Q: The target is a nitrite reductase small subunit/dioxygenase ferredoxin subunit from Sphingobacterium, with this sequence: MEWHKVPVKIDESRNYVKALHVAGKKLCLISENGVISVTSSRCPHAGADLTKGWCEGGKLICPFHRHRFNIETGAGDEQQHNYIRVYPLKKENGDYYIGIDKSLWNKIFG

The starting design is a 70-residue minibinder: NLNFDILNMTEEEFYRLFYLFLNDEIERMIDEDPGLIYDSPEFDRRKRRFERKFRREVRRKRARLLAALQ

Folding the sequences together gives this model.
């Protein structure tokens, strides 16, 4: 697991969904009612850009087909049977860090 | 730290693992082929191809683990 500093100041006091670029990845940054989450940026249903979506009731909503994903667990609604990736997130000395494990495939299948 | 038991995965754990890697694969597909139209037959074909690969890798790993138990 490698920890990467989020290169922007995260405003915890406002609700939003936007793109976050870190460690060569485009990710989705969500802030809703004090909950901060960083997820994969593409909807697994059809590949739509989740950073163009919105969040309500703790769910990230895809702008194309309205798939909904829990921002803390990554689980899609029951009828969807799908998941988005939620990245490990920690806060240290006022800065946020995202955990990325580039070796996961080899750890499982190697 | 994810810890998957390939021999005893539940259906939920299997799909959670699959989507973990599918999300990365979708990003790679779009980066490598900027003309790839999401929500298209070609996009769907590539997703199914990745799913077949993933299922093969799970079967191979299970077979190796089961053989090691003999």

Where does it sit?

A: It spans the target's loops around Pro44, His65 and Tyr83, the basic Lys25 and Arg85, and a hydrophobic helix bearing Leu104, Trp105, Ile108 and Phe109. All structures and outcomes here are computed, with no experiment behind them. Each trial changes the binder's parent sequence, the best so far, and the contact partners named belong to the target.

Q: Binder Leu22 grazes Pro44, and Glu27 grazes Lys25 and Lys26. Identify the impact of L22F and E27D on binding strength.

A: Predicted strength is about the same. Phe22 rests against Pro44 and Asp27 brushes Arg42, but both positions seem peripheral.

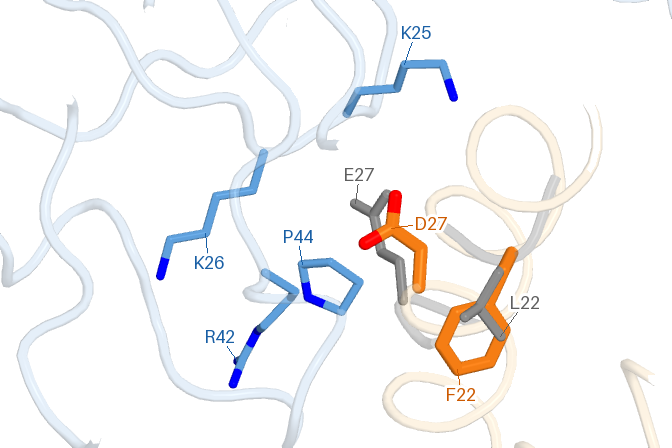
E27D and L22F near target Lys25, Lys26, Arg42 and Pro44, with old side chains gray, new ones orange and target residues blue. Each close-up shows one of several predicted models, with close polar atoms joined by dashes; some don't hold up in repeat predictions, and the text doesn't count them.

Q: Binder Tyr38 lies against Gly47, Ala48 and Phe64. Phe54 and Lys61 contact Phe109, and Lys61 hydrogen-bonds to Gly110's backbone. Does the Y38R, F54I, K61E variant show enhanced affinity?

A: No, predicted affinity is diminished. Arg38 brings positive charge near target Arg42, while Ile54 and Glu61 both leave Phe109. Repulsion and lost packing could each contribute.

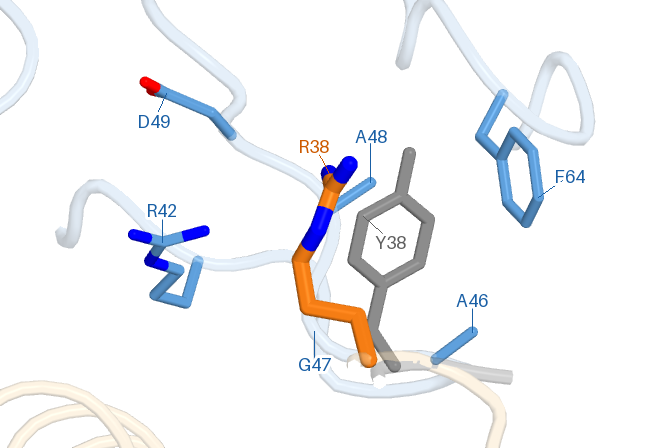
Y38R with target Arg42, Gly47, Ala48 and Phe64.

Q: Binder Asn23 touches Ser40 and hydrogen-bonds to Tyr83's backbone, and Val58 contacts Phe109. Do N23D and V58S favour binding or disfavour it?

A: Neither, the prediction suggests. Asp23 hydrogen-bonds to Ser40 and Tyr87, while Ser58 hardly reaches Phe109. The effects may be small, or may cancel.

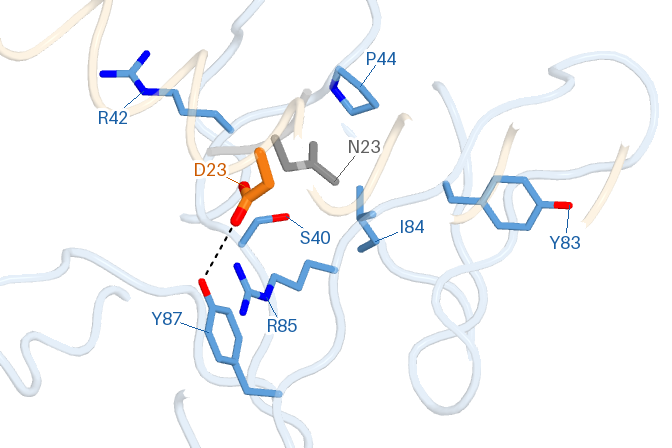
N23D with target Ser40, Tyr83, Arg85 and Tyr87.

Q: The binder's Ile37 and Ser40 have no stable contacts. Do I37P and S40E help or hurt?

A: They help in the model, and both enter the parent sequence. Pro37 settles against Gly47, and Glu40 lies on Ala46 and hydrogen-bonds to His65. Binder Ile30 and Phe43 gain contacts as Tyr38 and Asp39 lose some. Proline may stiffen the loop while glutamate anchors it, though their shares are unknown.

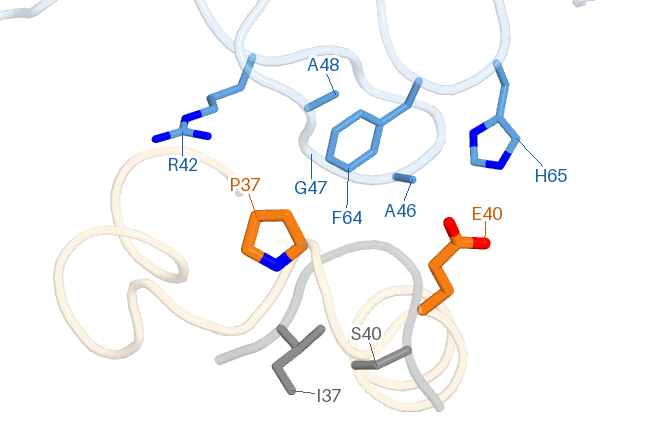
I37P and S40E with target Ala46, Gly47 and His65.

Q: Binder Tyr19 sits against Pro44, Asn82 and Tyr83, Asn23 against Ser40 and Tyr83, and Lys61 against Phe109 and Gly110. What consequence do Y19V, N23E and K61V have?

A: Predicted binding becomes much weaker. Val19 loses Pro44 and Asn82, and Val61 loses the Gly110 hydrogen bond. Glu23 forms a salt bridge with Arg85, but binder Asp24 loses its own, so that gain may be only an exchange.

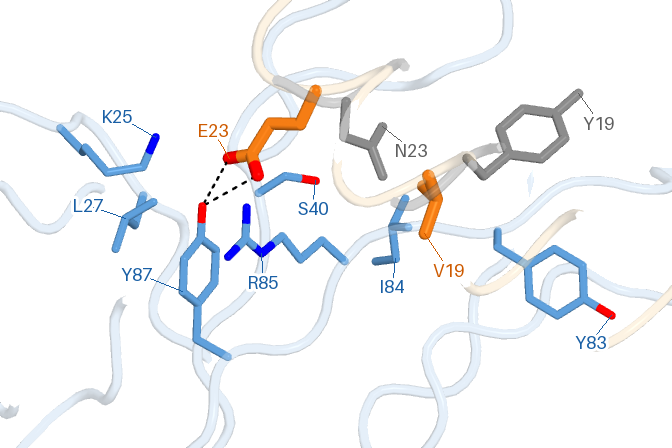
N23E and Y19V with target Ser40, Tyr83, Arg85 and Tyr87.

Q: Binder Phe21 nestles among Leu104, Trp105, Ile108 and Phe109, and Phe43 covers His45, Ala46 and Gly47. If the parent sequence acquires F21Y and F43N, which way would binding move?

A: Sharply downward, by prediction. Each new side chain makes a backbone hydrogen bond, Tyr21 to Leu104 and Asn43 to Ala46. However, Asn43 covers less of the loop, and Tyr21 puts a hydroxyl in greasy surroundings, either of which could be costly.

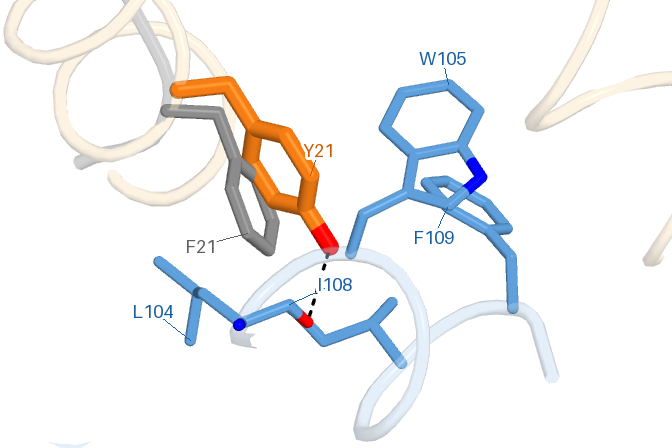
F21Y with target Leu104, Trp105, Ile108 and Phe109.

Q: Binder Tyr19 touches Pro44, Asn82 and Tyr83, and Lys61 touches Phe109 and Gly110. Identify the impact of Y19Q and K61I.

A: Predicted strength decreases greatly. Gln19 hydrogen-bonds to Tyr83's backbone but loses Pro44, and Ile61 keeps only Phe109. Glutamine probably cannot replace a broad ring, although the lost Gly110 bond may also count.

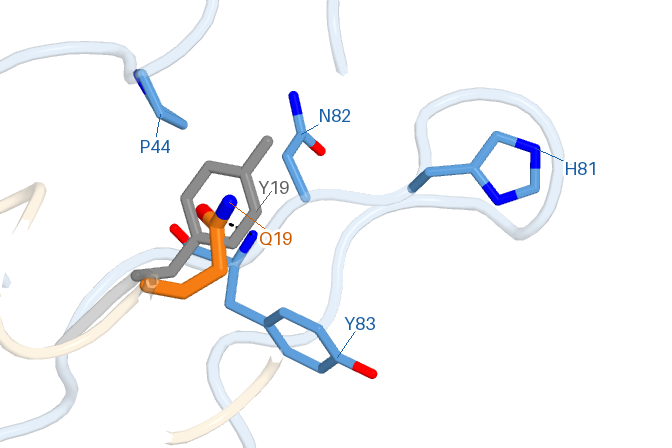
Y19Q with target Pro44, Asn82 and Tyr83.

Q: Binder Asn23 contacts Ser40 and Tyr83, and Glu27 now has a salt bridge with Lys25. Do N23H and E27D enhance affinity?

A: No, computed affinity is comparable. His23 hydrogen-bonds to Arg85, while binder Asp24 loses its bridge there, perhaps another even trade. The shorter Asp27 gives up Lys25 at no evident cost.

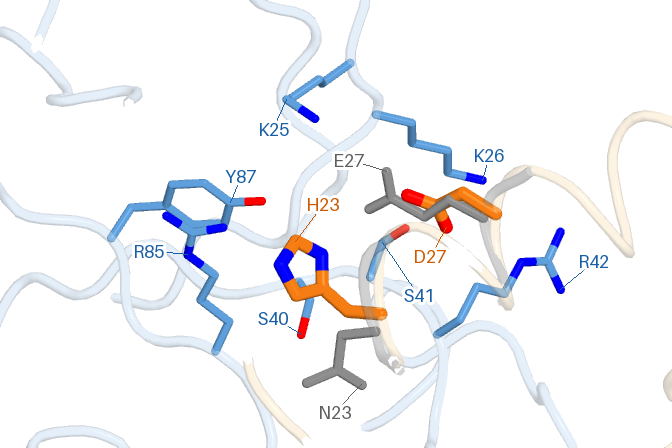
N23H and E27D with target Lys25, Ser40, Arg42 and Arg85.

Q: Binder Tyr19 spans Pro44, Asn82 and Tyr83, and Pro37 rests on Gly47. Do Y19D and P37A favour binding or disfavour it?

A: They strongly disfavour it in the model. Asp19 holds only Tyr83, with a backbone hydrogen bond, and Ala37 merely skims the target. Losing the ring's reach to Pro44 is a recurring suspect, but losing proline may matter too.

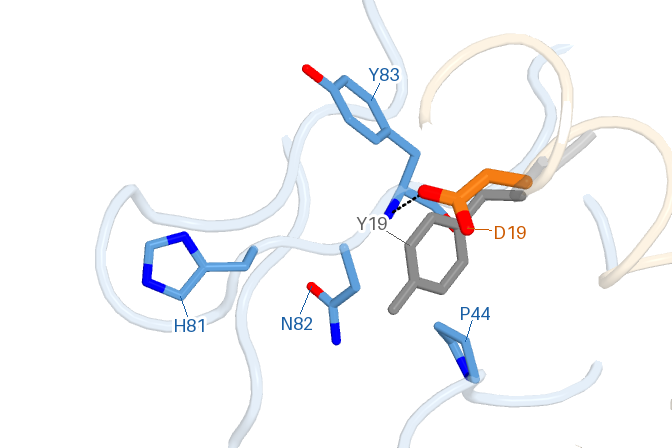
Y19D with target Pro44, Asn82 and Tyr83.

Q: Binder Leu2 currently has no stable contact, and Glu27 pairs with Lys25. Do L2D and E27D help or hurt?

A: Neither, as predicted. Asp2 approaches the like-charged target Asp101, and Asp27 again drops the bridge. Both sites may be exposed enough for water to soften these charge effects.

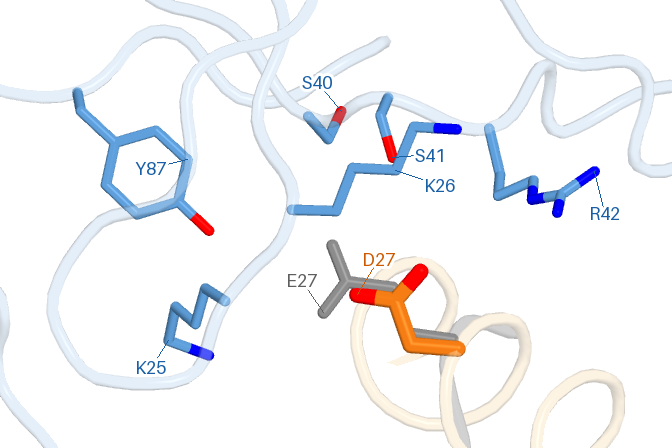
E27D with target Lys25, Ser41 and Arg42.

Q: Binder Glu27 pairs with Lys25, Phe43 covers His45 through Gly47, and Lys61 meets Phe109 and Gly110. What consequence do E27F, F43M and K61R have?

A: Binding is expected to become much weaker. Phe27 finds little to touch, Met43 retains only Ala46, and Arg61 shifts its hydrogen bond to Ile108's backbone. A flexible methionine plausibly covers the loop less well than a flat ring, though it is not tested alone.

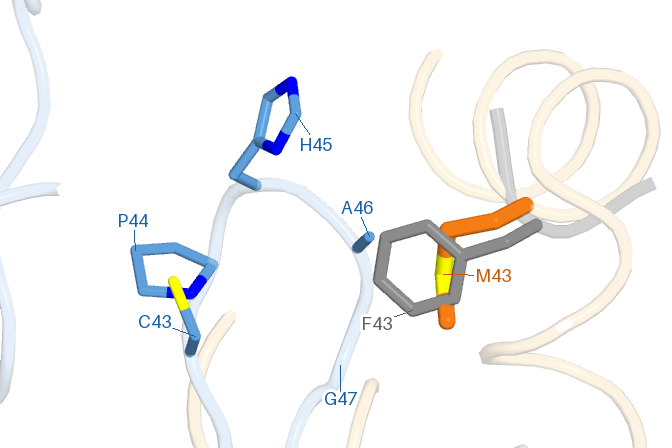
F43M with target His45, Ala46 and Gly47.

Q: Binder Leu20 contacts Arg85 and Leu104, and Lys53 just reaches Trp105. With L20Y and K53F, which way would binding move?

A: Upward, by prediction, and both are carried forward. Tyr20 keeps both partners and adds a hydrogen bond to Arg85 involving backbone, while Phe53 packs against Trp105. Rings suit arginine's flat end and tryptophan's face, so either change could be responsible.

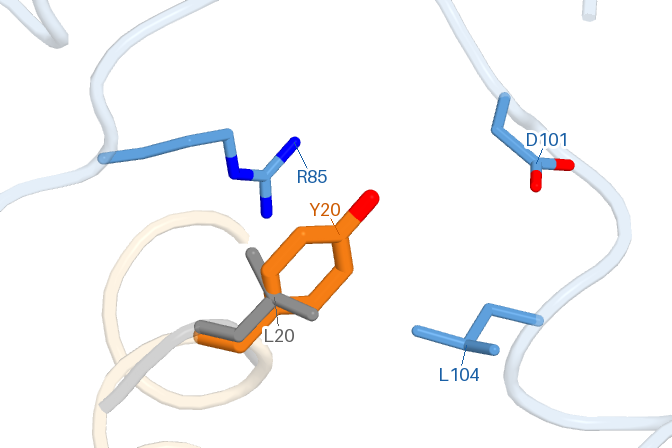
L20Y with target Arg85, Asp101 and Leu104.

Q: Binder Leu2 now touches Leu104, Arg16 touches Tyr83, and Phe43 covers His45 through Gly47. Identify the impact of L2A, R16F and F43W.

A: Modelled strength decreases. Ala2 nearly loses Leu104, and Phe16 stays on Tyr83. Trp43 keeps the loop contacts and hydrogen-bonds to His45's backbone, but binder Lys47 loses its bond there and Glu40 leaves Ala46. The larger ring may crowd its neighbours.

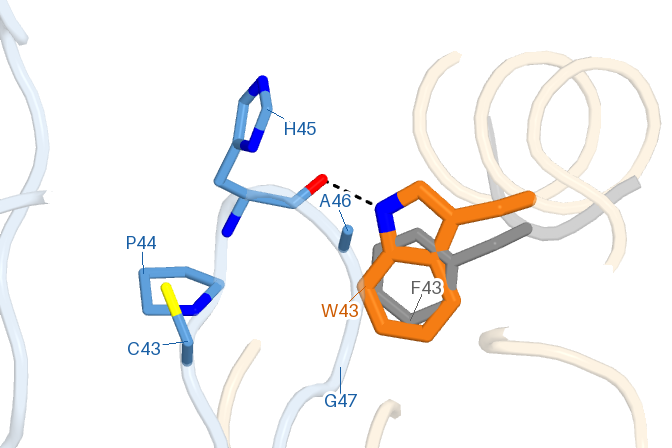
F43W with target His45, Ala46 and Gly47.

Q: Binder Glu12 grazes Tyr83, while Glu40 lies on Ala46 and hydrogen-bonds to His65. Do E12Y and E40D enhance affinity?

A: No, expected affinity is diminished. Tyr12 gains packing on Tyr83, but Asp40 has no lasting partner, and the surrounding contacts largely revert to the starting arrangement, even with Pro37 present. Glutamate's extra carbon may be needed to reach His65.

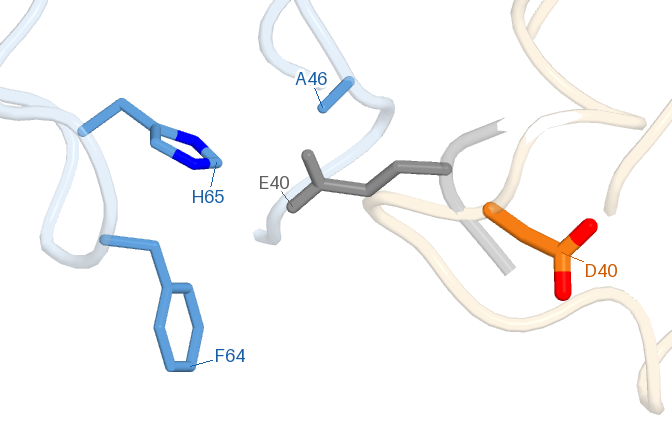
E40D with target Ala46, Phe64 and His65.

Q: Binder Leu22 has no stable contact, and Glu57 lies against Trp105 and Phe109. Do L22F and E57Q favour binding or disfavour it?

A: Neither, it seems from the model. Phe22 only brushes Pro44, and Gln57 keeps both partners, suggesting that shape matters more than charge there. Binder Lys47 loses its hydrogen bonds to the loop backbone without an obvious penalty.

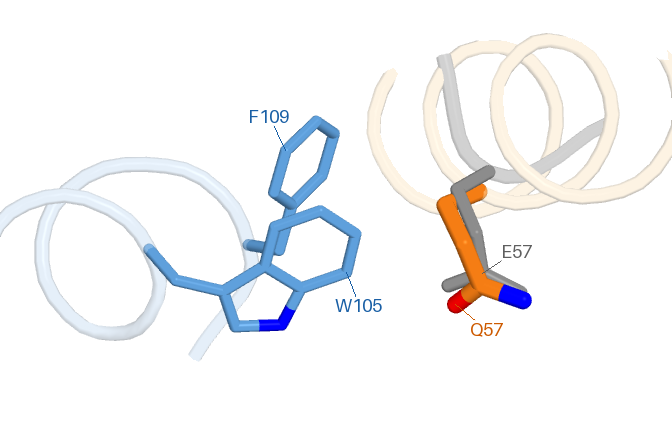
E57Q with target Trp105 and Phe109.

Q: Binder Asp5 has no stable contact, Asn23 touches Ser40, and Glu27 pairs with Lys25. Do D5A, N23A and E27D help or hurt?

A: They are predicted to help, and all join the parent sequence. Ala5 remains out of contact, Ala23 and Asp27 only skim the target, and binder Leu2 gains Lys107 and Ile108. The contacts do not clearly explain the improvement. Alanine may stabilise the binder's helices, since earlier trials containing E27D were flat.

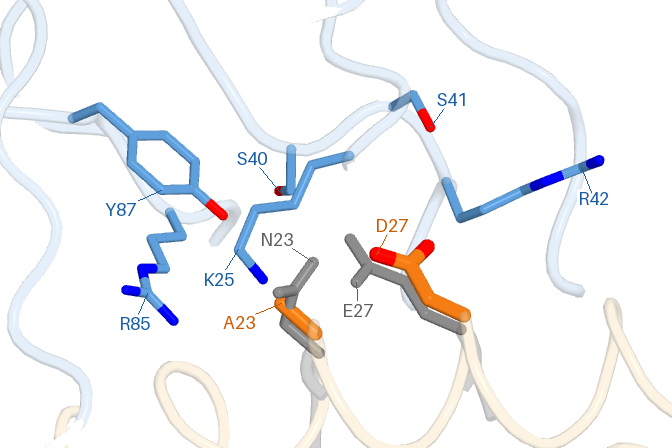
N23A and E27D with target Lys25, Ser40, Arg42 and Arg85.

Q: Binder Phe21 contacts Leu104, Trp105 and Ile108, and Lys61 contacts Phe109. What consequence do F21V and K61E have?

A: Computed binding becomes weaker. Val21 reaches only Trp105, Glu61 hardly touches the helix, and binder Arg64 loses its hydrogen bond to Phe109's backbone. Valine probably underfills the patch, and an acid may sit poorly at the target's C-terminal end.

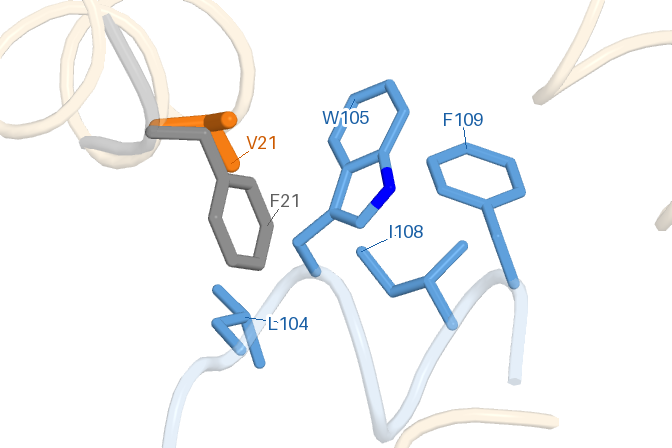
F21V with target Leu104, Trp105, Ile108 and Phe109.

Q: Binder Tyr19 spans Pro44, Asn82 and Tyr83, and Phe21 meets Leu104, Trp105 and Ile108. With Y19D and F21Y, which way would binding move?

A: Far downward, the model suggests. Asp19 again holds only Tyr83, while Tyr21 keeps its partners and hydrogen-bonds to Trp105's backbone. That bond apparently cannot offset the lost packing, the hydroxyl's burial, or both.

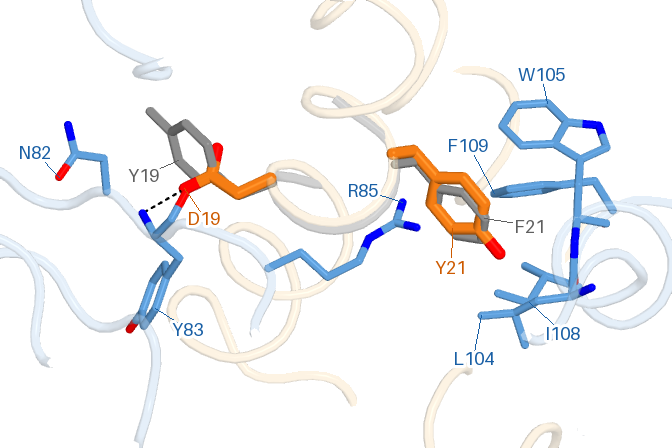
F21Y and Y19D with target Asn82, Tyr83, Leu104 and Trp105.

Q: Binder Asp24 forms salt bridges with Lys25 and Arg85, Glu57 contacts Trp105 and Phe109, and Lys61 contacts Phe109. Identify the impact of D24Q, E57W and K61W.

A: Predicted strength decreases greatly. Neutral Gln24 forfeits both bridges, Trp57 keeps only Phe109, and Trp61 finds no stable contact. Lost charge pairing and ill-fitting bulk are both plausible causes.

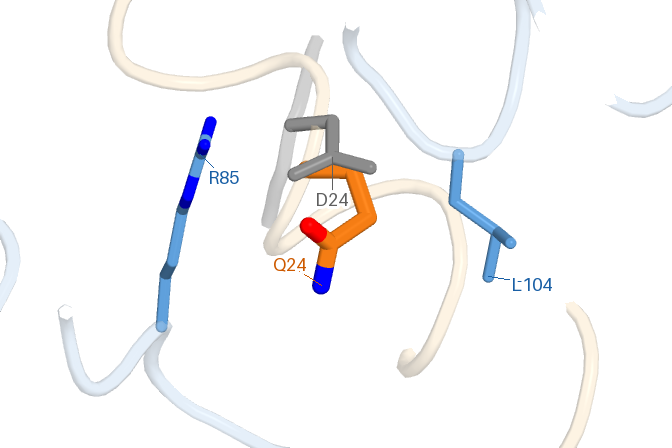
D24Q with target Arg85 and Leu104, the old binder overlaid on the new pose.

Q: Which design comes out best?

A: The one carrying D5A, L20Y, N23A, E27D, I37P, S40E and K53F, whose predicted binding is far better than the start's, with a confidently modelled interface: NLNFAILNMTEEEFYRLFYYFLADEIDRMIDEDPGLPYDEPEFDRRKRRFERFFRREVRRKRARLLAALQ

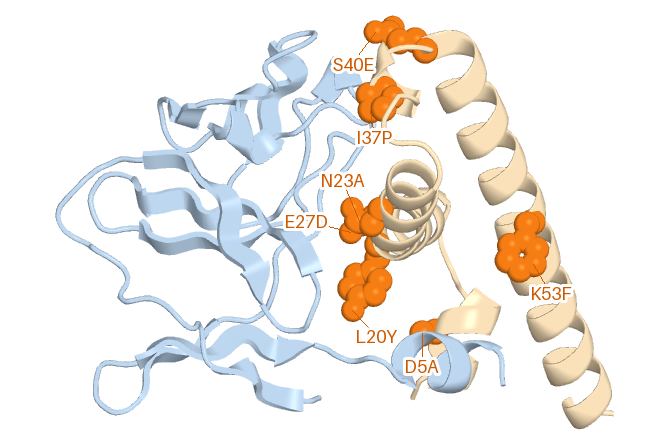
The final complex, with the target pale blue, the binder pale orange and side chains differing from the start as orange spheres.

Q: What does this target want from a binder?

A: The predictions favour well-fitted aromatic rings, although changes come in groups, so individual credit remains inferred. Binder Tyr19 spans Pro44, Asn82 and Tyr83, Phe43 covers Pro44 through Gly47, and Tyr20 meets Arg85 and Leu104. The target's hydrophobic helix takes binder Phe21, Phe53 and Phe54, with Lys61 alongside Phe109.

They also favour two placed acids, binder Asp24 by Lys25 and Arg85, and Glu40 reaching His65, with Pro37 in the nearby binder loop. Small alanine suffices at binder position 23, and positions 22 and 27 tolerate some variation.

The predictions argue against shrinking the rings at binder positions 19, 21 and 43, trading their packing for a hydrogen bond, shortening Glu40, neutralising Asp24, or placing positive charge near target Arg42. Every trial replacing binder Lys61 also scores worse, though always alongside other suspects. Bulk alone is no remedy, as the variants with tryptophan at binder position 43, or at 57 and 61, are predicted to bind more weakly.